# Side-chain swaps in a minibinder against a nuclease A inhibitor-like protein

Target, a nuclease A inhibitor-like protein from Arcicella (possibly one domain of it): MLETSTDQNEVNTLKEQILPLIDDLRYPSESDEAVEYFEMEYTTAESISVQDFKLFNGIEPDKEVEAIAIEDFFEPLTRIEDWFGEEEKKYADNALKLQTLLTEKLTDIQVLKIGAVEIDVFLFGIYEENKWIGVKTILIET

Starting binder, 80 residues: QRREERREEREEREERQKPFQQLIRMLLKLNQMLKETGGGGPEAEKIRAAYDFTLERAQKLAEQDPSQMKVFLHFESVKQ

Backbone model:
Amino acid sequence: MLETSTDQNEVNTLKEQILPLIDDLRYPSESDEAVEYFEMEYTTAESISVQDFKLFNGIEPDKEVEAIAIEDFFEPLTRIEDWFGEEEKKYADNALKLQTLLTEKLTDIQVLKIGAVEIDVFLFGIYEENKWIGVKTILIET
Amino acid sequence: QRREERREEREEREERQKPFQQLIRMLLKLNQMLKETGGGGPEAEKIRAAYDFTLERAQKLAEQDPSQMKVFLHFESVKQ
């Protein structure tokens, strides 16, 4: 009894833990766009610069970049409004679980808003050697 | 509706840019591998040959797309 351990490290990889939390999650803006899984293979020997992030992801050097806090990224997703029904509350709860999960599992988290009008937003951090994981979405702000 | 049309346009744009993006990513990886060799010897020579080949391919694609040309020139300016 005492030794029946939890050998069920049948591992939900971090990706497998993220995907259910974002499945129906939409980031609010002029058009509510999907939150999608993001990962990249890139050296973790040091923090990735915005310049190198742009190069690695094929982003024009002149595009505007704004770094924001992880709390600012999640605030619109975790907010509860009076008109929310059960579905909207479920999505907010999943967003809170996602924020907790990413904060627990990642180091060196960065959130970058890139561009104008159709703004790409990337939230990512170091998960393990040479593996960065996070989420991405799009803001439509005309 | 317009969200579906926007998603489709975005996916098409991403598909068109994948070959160039993959070449830039390969160049970045080859640069790191070259640094790890210390820049000399037969392994470094093989890496440099792959780099030169990949660079030529990336340049050819960039010449056909102004957005990719901006990225290519930026890569050259900071990574050489």

The site has two parts. The target's stretch from Gln51 to Asp62 offers hydrophobic Leu55 and Phe56 among polar neighbours, and meets binder helix 3 and the later turns of helix 1. An acidic patch around the target's Glu33 and Glu118 faces the arginines early in helix 1.

Every binding outcome here is calculated from a predicted structure, and nothing is measured. Each trial alters the baseline, the best design so far, and is compared with it.

## The Gly58 loop and the Leu55 surface

Trial 1 swaps Val71 to Ile in helix 3, and computed binding goes up. Valine touches only the target's Gly58, while isoleucine also reaches Ile59 and Glu60. Its extra carbon probably fills space along this loop, although contacts also shift elsewhere. Ile71 joins the baseline.

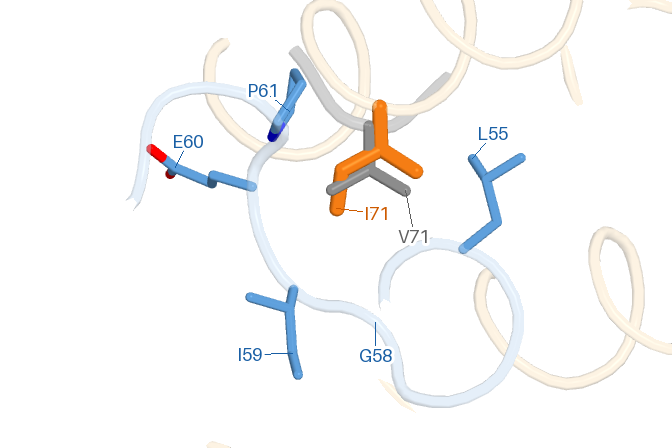
Val71 (gray) to Ile (orange), with target residues including Gly58, Ile59 and Glu60 in blue. Dashes in these pictures mark polar contacts in a single prediction; the text counts only contacts that most of the models share.

Trial 2, Leu28 to Ser in helix 1, is expected to hurt badly. Leucine rests against the target's Tyr42, Leu55 and Phe56, a hydrophobic surface that small, polar serine probably cannot cover. The variant cannot be placed reliably on the target.

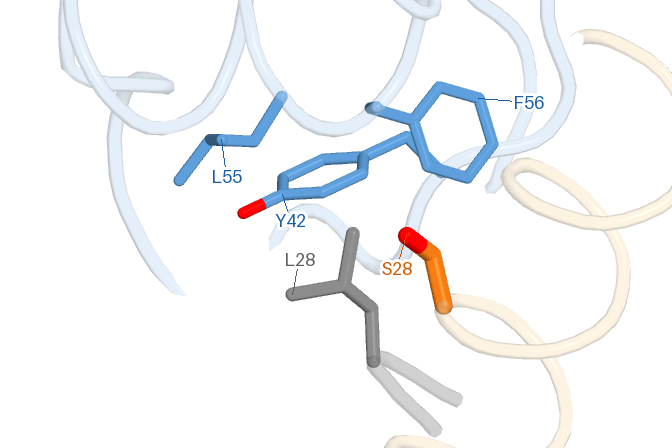
Leu28 to Ser, beside target Tyr42, Leu55 and Phe56.

## The acidic patch and the loop around Glu60

Trial 3 pairs Arg6 to His with Arg25 to Lys, both in helix 1, and computed binding goes down. Position 6 trades a salt bridge to target Glu33 and a hydrogen bond to Ser31 for a hydrogen bond to Glu118. Lys25 still touches target Phe56 but loses arginine's hydrogen bond to its backbone. Either swap could be responsible.

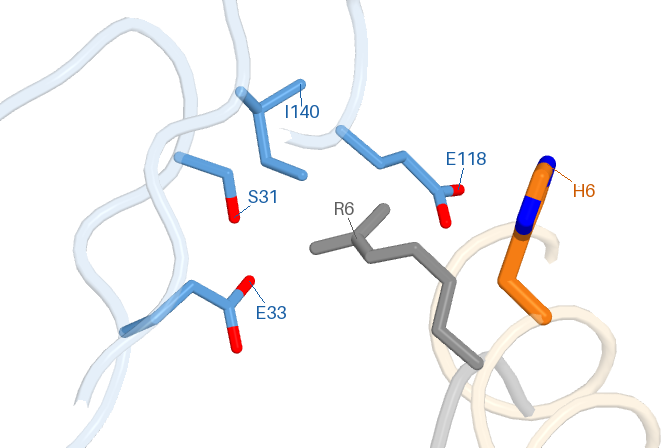
Arg6 to His, with target Ser31, Glu33 and Glu118.

In trial 4, Ile71 to Glu sends computed binding sharply down. No trustworthy arrangement of the complex emerges. Isoleucine lies against target Gly58 through Glu60, where a carboxylate would plausibly be partly buried beside another negative charge.

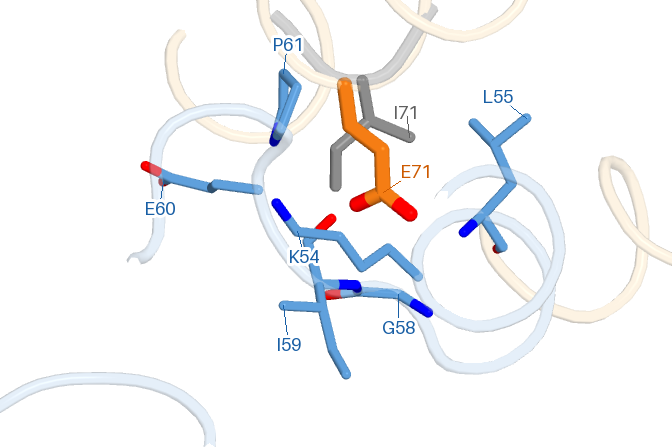
Ile71 to Glu, overlaid on the baseline pose, near target Gly58, Ile59 and Glu60.

Trial 5 combines Gln21 to Val in helix 1 with Glu76 to Val in helix 3, and is expected to help. Position 21 exchanges a hydrogen bond to the backbone of target Phe56 for packing against Gly58, and binder Lys79 regains its starting contact with target Leu55. Position 76 has no persistent target contact in either form. Val21 offers the more direct explanation, but the effects cannot be separated. Both swaps enter the baseline.

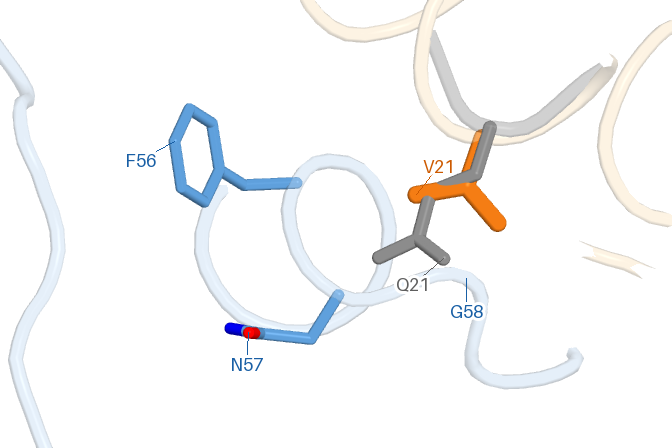
Gln21 to Val, beside target Phe56, Asn57 and Gly58.

With Val21 to Arg and Lys70 to Trp, trial 6 is expected to give a weaker binder. Position 21 shifts from target Gly58 to Asn57. On helix 3, Trp70 lies against target Pro61 and Asp62, giving up lysine's salt bridges to Glu60 and Asp62. Lost charge pairing may matter, though neither swap is tested alone.

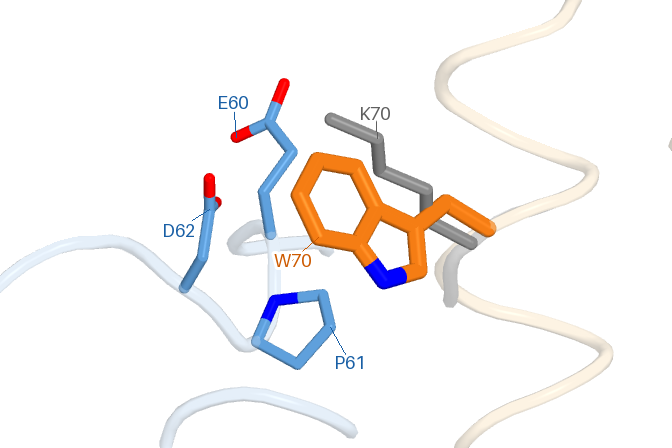
Lys70 to Trp, with target Glu60, Pro61 and Asp62.

Trial 7 takes Ile71 to Tyr, and computed binding drops steeply. Tyrosine hydrogen-bonds to the target backbone at Lys54, Leu55 and Gly58, but abandons Ile59 and Glu60. Binder Ser67 also loses target Glu60, and binder Arg25 its hydrogen bond to target Asn57. The ring seems to disturb the surrounding fit by more than its new bonds repay.

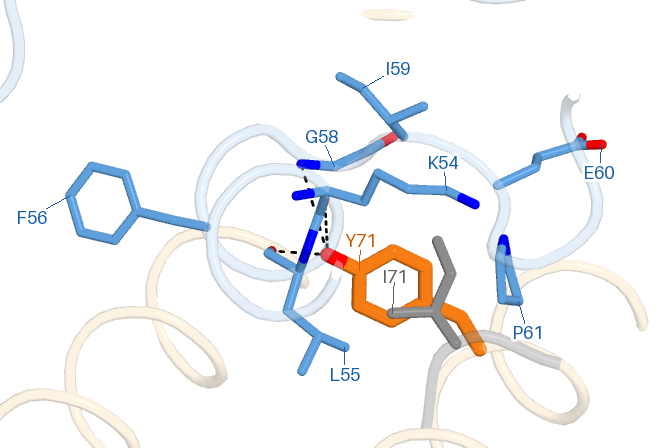
Ile71 to Tyr, with target Lys54, Leu55 and Gly58 through Pro61.

Trial 8, Arg6 to Lys, is expected to hurt. The salt bridge moves from target Glu33 to Glu118, and binder Arg3 stops packing against Glu33. Positive charge alone appears insufficient here; arginine's longer reach may help keep Glu33 engaged.

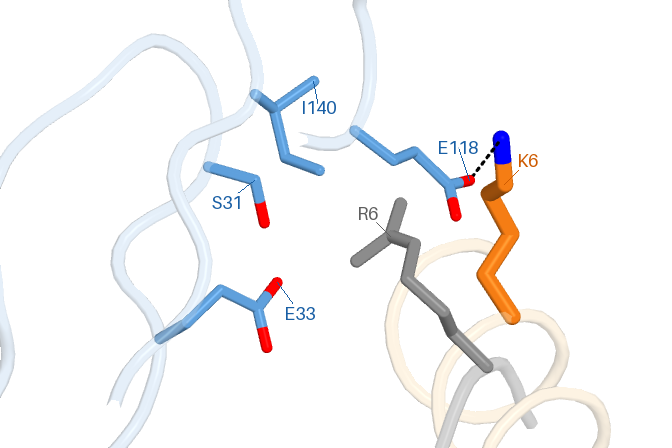
Arg6 to Lys, near target Glu33 and Glu118.

Lys70 to Arg, in trial 9, leaves computed binding about level. Arginine keeps the salt bridge to target Glu60 and loses the one to Asp62, suggesting that either cation serves while Glu60 stays paired. The baseline keeps lysine.

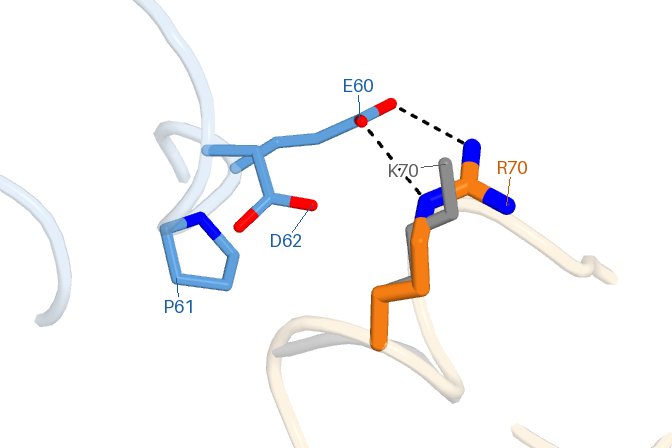
Lys70 to Arg, beside target Glu60, Pro61 and Asp62.

Trial 10 makes the swaps Arg3 to Lys and Ile71 to Tyr, and computed binding goes far down. Lys3 retains the hydrogen bond to the backbone of target Asp32 and forms a salt bridge with Glu33. Tyr71 contacts target Gly58 and Ile59, but both it and binder Ser67 lose Glu60. Given trial 7, tyrosine alone could account for the fall.

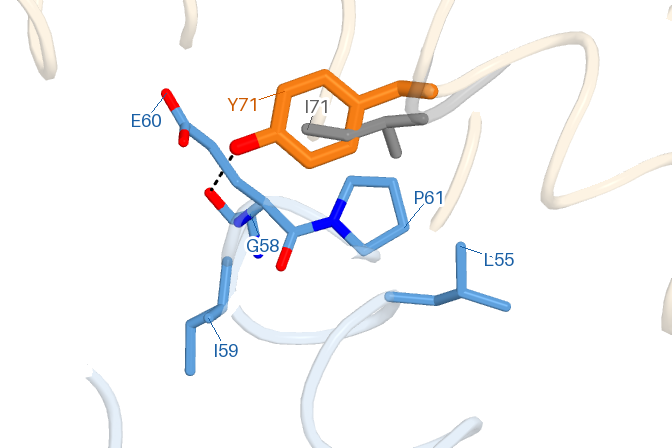
Ile71 to Tyr, with target Leu55, Gly58, Ile59 and Glu60.

## Helix 1, from Leu55 to Ile138 on the target

Trial 11, Leu28 to Asp with Val78 to Met, is expected to yield a much weaker binder. Asp28 keeps target Phe56 but loses Leu55, while Met78 on helix 3 leaves target Gln51 and only grazes Asp52. Binder His74 also loses Leu55, and binder Arg6 its bridge to target Glu33. A charge on the hydrophobic surface is a likely cause, consistent with trial 2, though methionine may contribute.

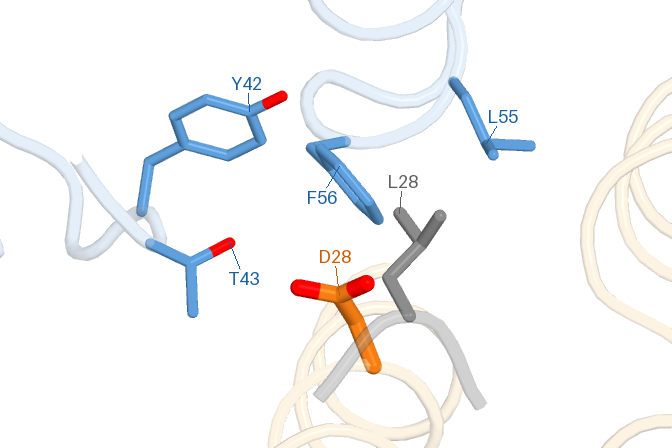
Leu28 to Asp, near target Tyr42, Thr43, Leu55 and Phe56.

In trial 12, Arg6 to Trp makes little difference to computed binding. The salt bridge to target Glu33 gives way to ring packing across Glu33, Glu118, Ile138 and Ile140. In the binder, Arg7 takes over that bridge, while Arg3 loses its contacts, including an unfavourable approach to target Arg26. Gains and losses appear to cancel, and Arg6 stays.

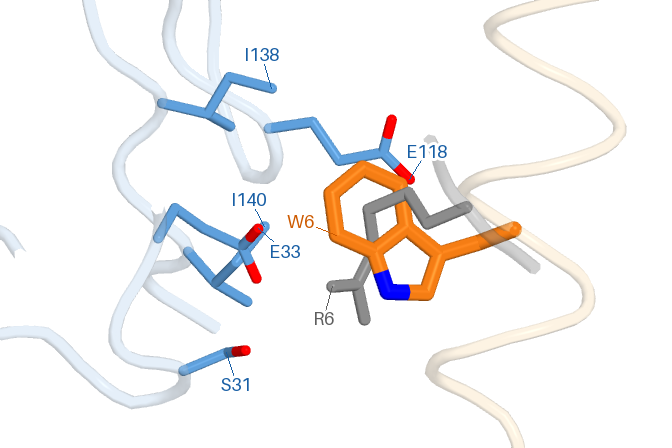
Arg6 to Trp, with target Glu33, Glu118, Ile138 and Ile140.

Trial 13 joins Ile24 to Glu with Leu28 to Val, and is expected to hurt greatly. Both original side chains touch target Leu55, with Leu28 also reaching Phe56. The variant's placement is too uncertain to assign contacts. Adding a charge while shortening its neighbour probably spoils the hydrophobic face, though each swap's share is unknown.

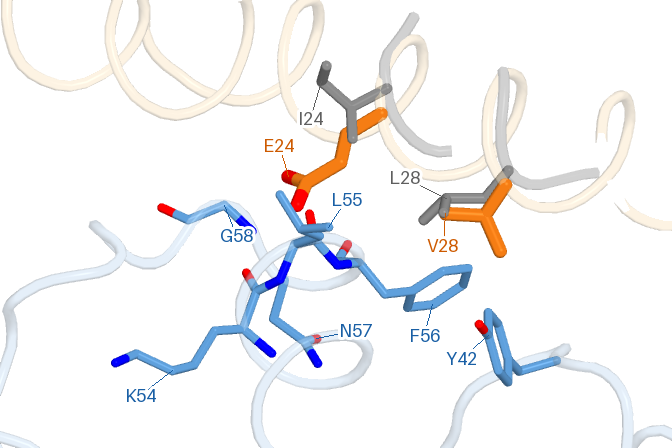
Ile24 to Glu and Leu28 to Val, overlaid on the baseline pose, near target Tyr42, Leu55 and Phe56.

Trial 14 changes Arg10 to Gln, and computed binding goes down. Arginine lies against target Ile138, whereas glutamine only brushes Ile138 and Asp120. A shorter, neutral side chain presumably offers less packing and less attraction to this acidic region.

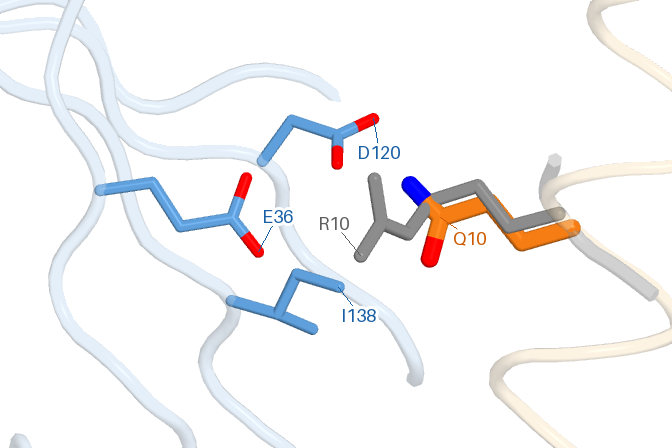
Arg10 to Gln, beside target Glu36, Asp120 and Ile138.

## The target's helix and loop, Asp52 to Pro61

Ile71 to Trp, in trial 15, is expected to make a far weaker binder. The ring touches target Gly58, Ile59 and Pro61 but loses Glu60. As with tyrosine, binder Ser67 and Arg25 lose their hydrogen bonds to target Glu60 and Asn57, respectively. The space seems too tight for an aromatic ring.

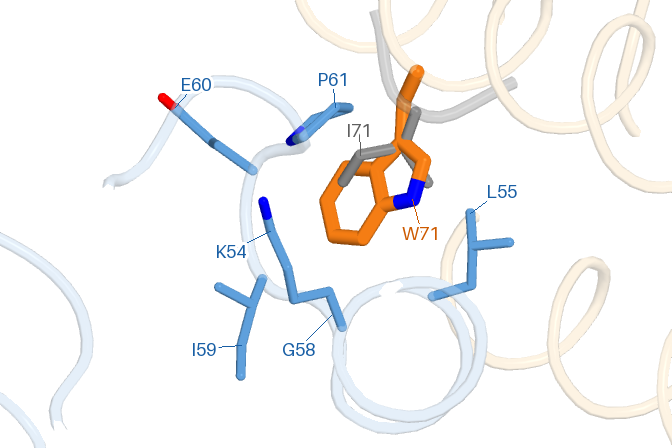
Ile71 to Trp, with target Gly58, Ile59, Glu60 and Pro61.

Trial 16 swaps Phe75 to Tyr in helix 3, and computed binding holds roughly steady. Either ring rests on target Leu55. Binder Arg25 loses its hydrogen bond to target Asn57 here too, so that loss alone is unlikely to explain the results at position 71. Phe75 remains.

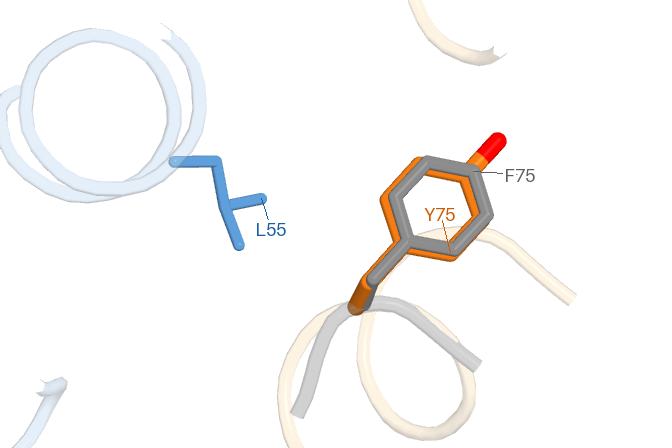
Phe75 to Tyr, beside target Leu55.

Trial 17 pairs Val21 to Phe with Phe75 to Trp, and computed binding falls a long way. The positions still touch target Gly58 and Leu55, respectively, but binder Ser67 loses target Glu60, and binder Arg25 its bond to Asn57. Added bulk at either position may wedge the surfaces apart.

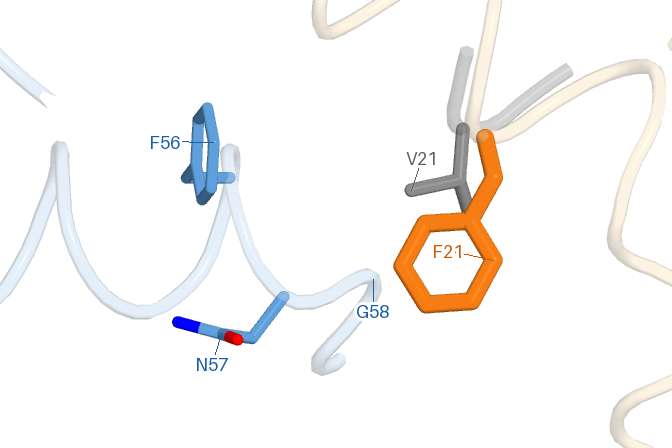
Val21 to Phe, near target Phe56, Asn57 and Gly58.

In trial 18, Lys79 to Ile at the end of helix 3 is expected to hurt severely. Lysine forms a salt bridge with target Asp52 and leans on Leu55, while isoleucine makes no lasting contact. A long chain with a charged tip seems to suit this boundary between acidic and hydrophobic surface.

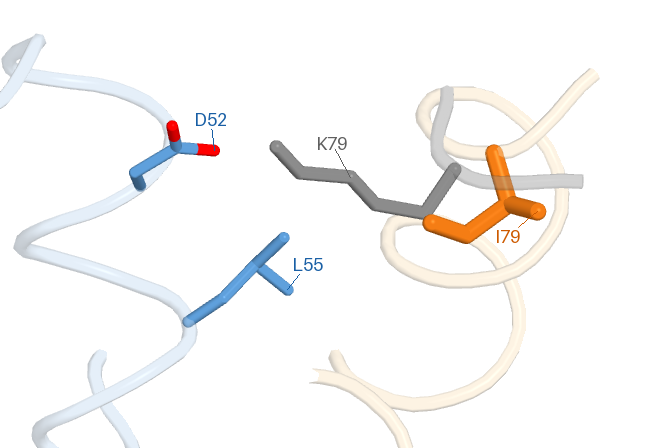
Lys79 to Ile, with target Asp52 and Leu55.

## The surface around Asp120 and Ile138

Trial 19, Arg10 to Lys, leaves computed binding essentially unchanged. Lysine preserves the packing against target Ile138 and adds a salt bridge to Asp120. Alongside the glutamine result, this suggests that either long, positive side chain will do. The baseline keeps Arg10.

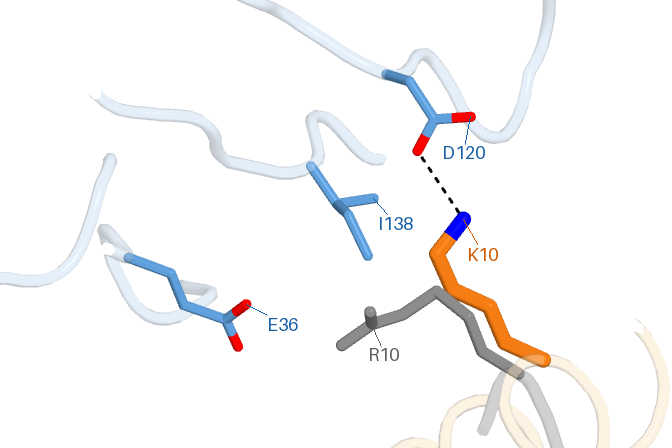
Arg10 to Lys, beside target Glu36, Asp120 and Ile138.

## The whole interface

The best design comes from trial 5 and carries Gln21 to Val, Val71 to Ile and Glu76 to Val. Its interface is confidently predicted, and it is expected to be a much stronger binder than the start.

Final sequence: QRREERREEREEREERQKPFVQLIRMLLKLNQMLKETGGGGPEAEKIRAAYDFTLERAQKLAEQDPSQMKIFLHFVSVKQ

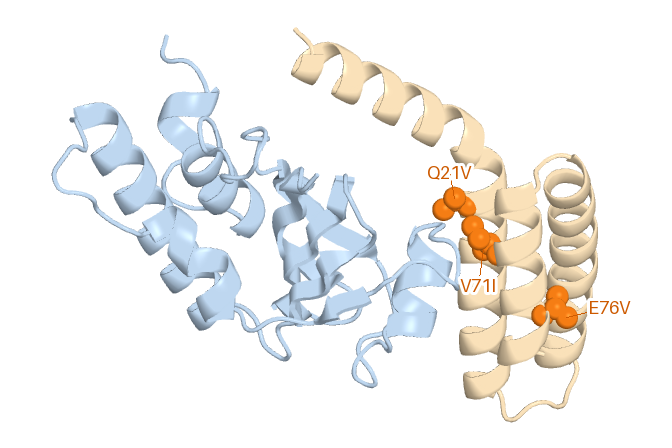
The final complex, with the target pale blue, the binder pale orange and the changed side chains as orange spheres.

The predictions favour a closely fitted hydrophobic centre. Binder Leu28 covers target Leu55 and Phe56, supported by Ile24 and by Phe or Tyr at 75. Against the target's Gly58 loop, isoleucine is the best residue tried at 71. Valine appears to suit 21, though it is never tested alone.

Around that centre, they favour long, positive binder side chains: Lys79 for target Asp52, Lys or Arg at 70 for Glu60, and Arg or Lys at 10 beside Ile138. Position 6 does best with Arg or Trp, both of which stay on target Glu33.

The changes to avoid are small polar or acidic residues in the hydrophobic centre, loss of the long cation at 10 or 79, and aromatic rings at 71 or other bulk that separates binder Ser67 from target Glu60.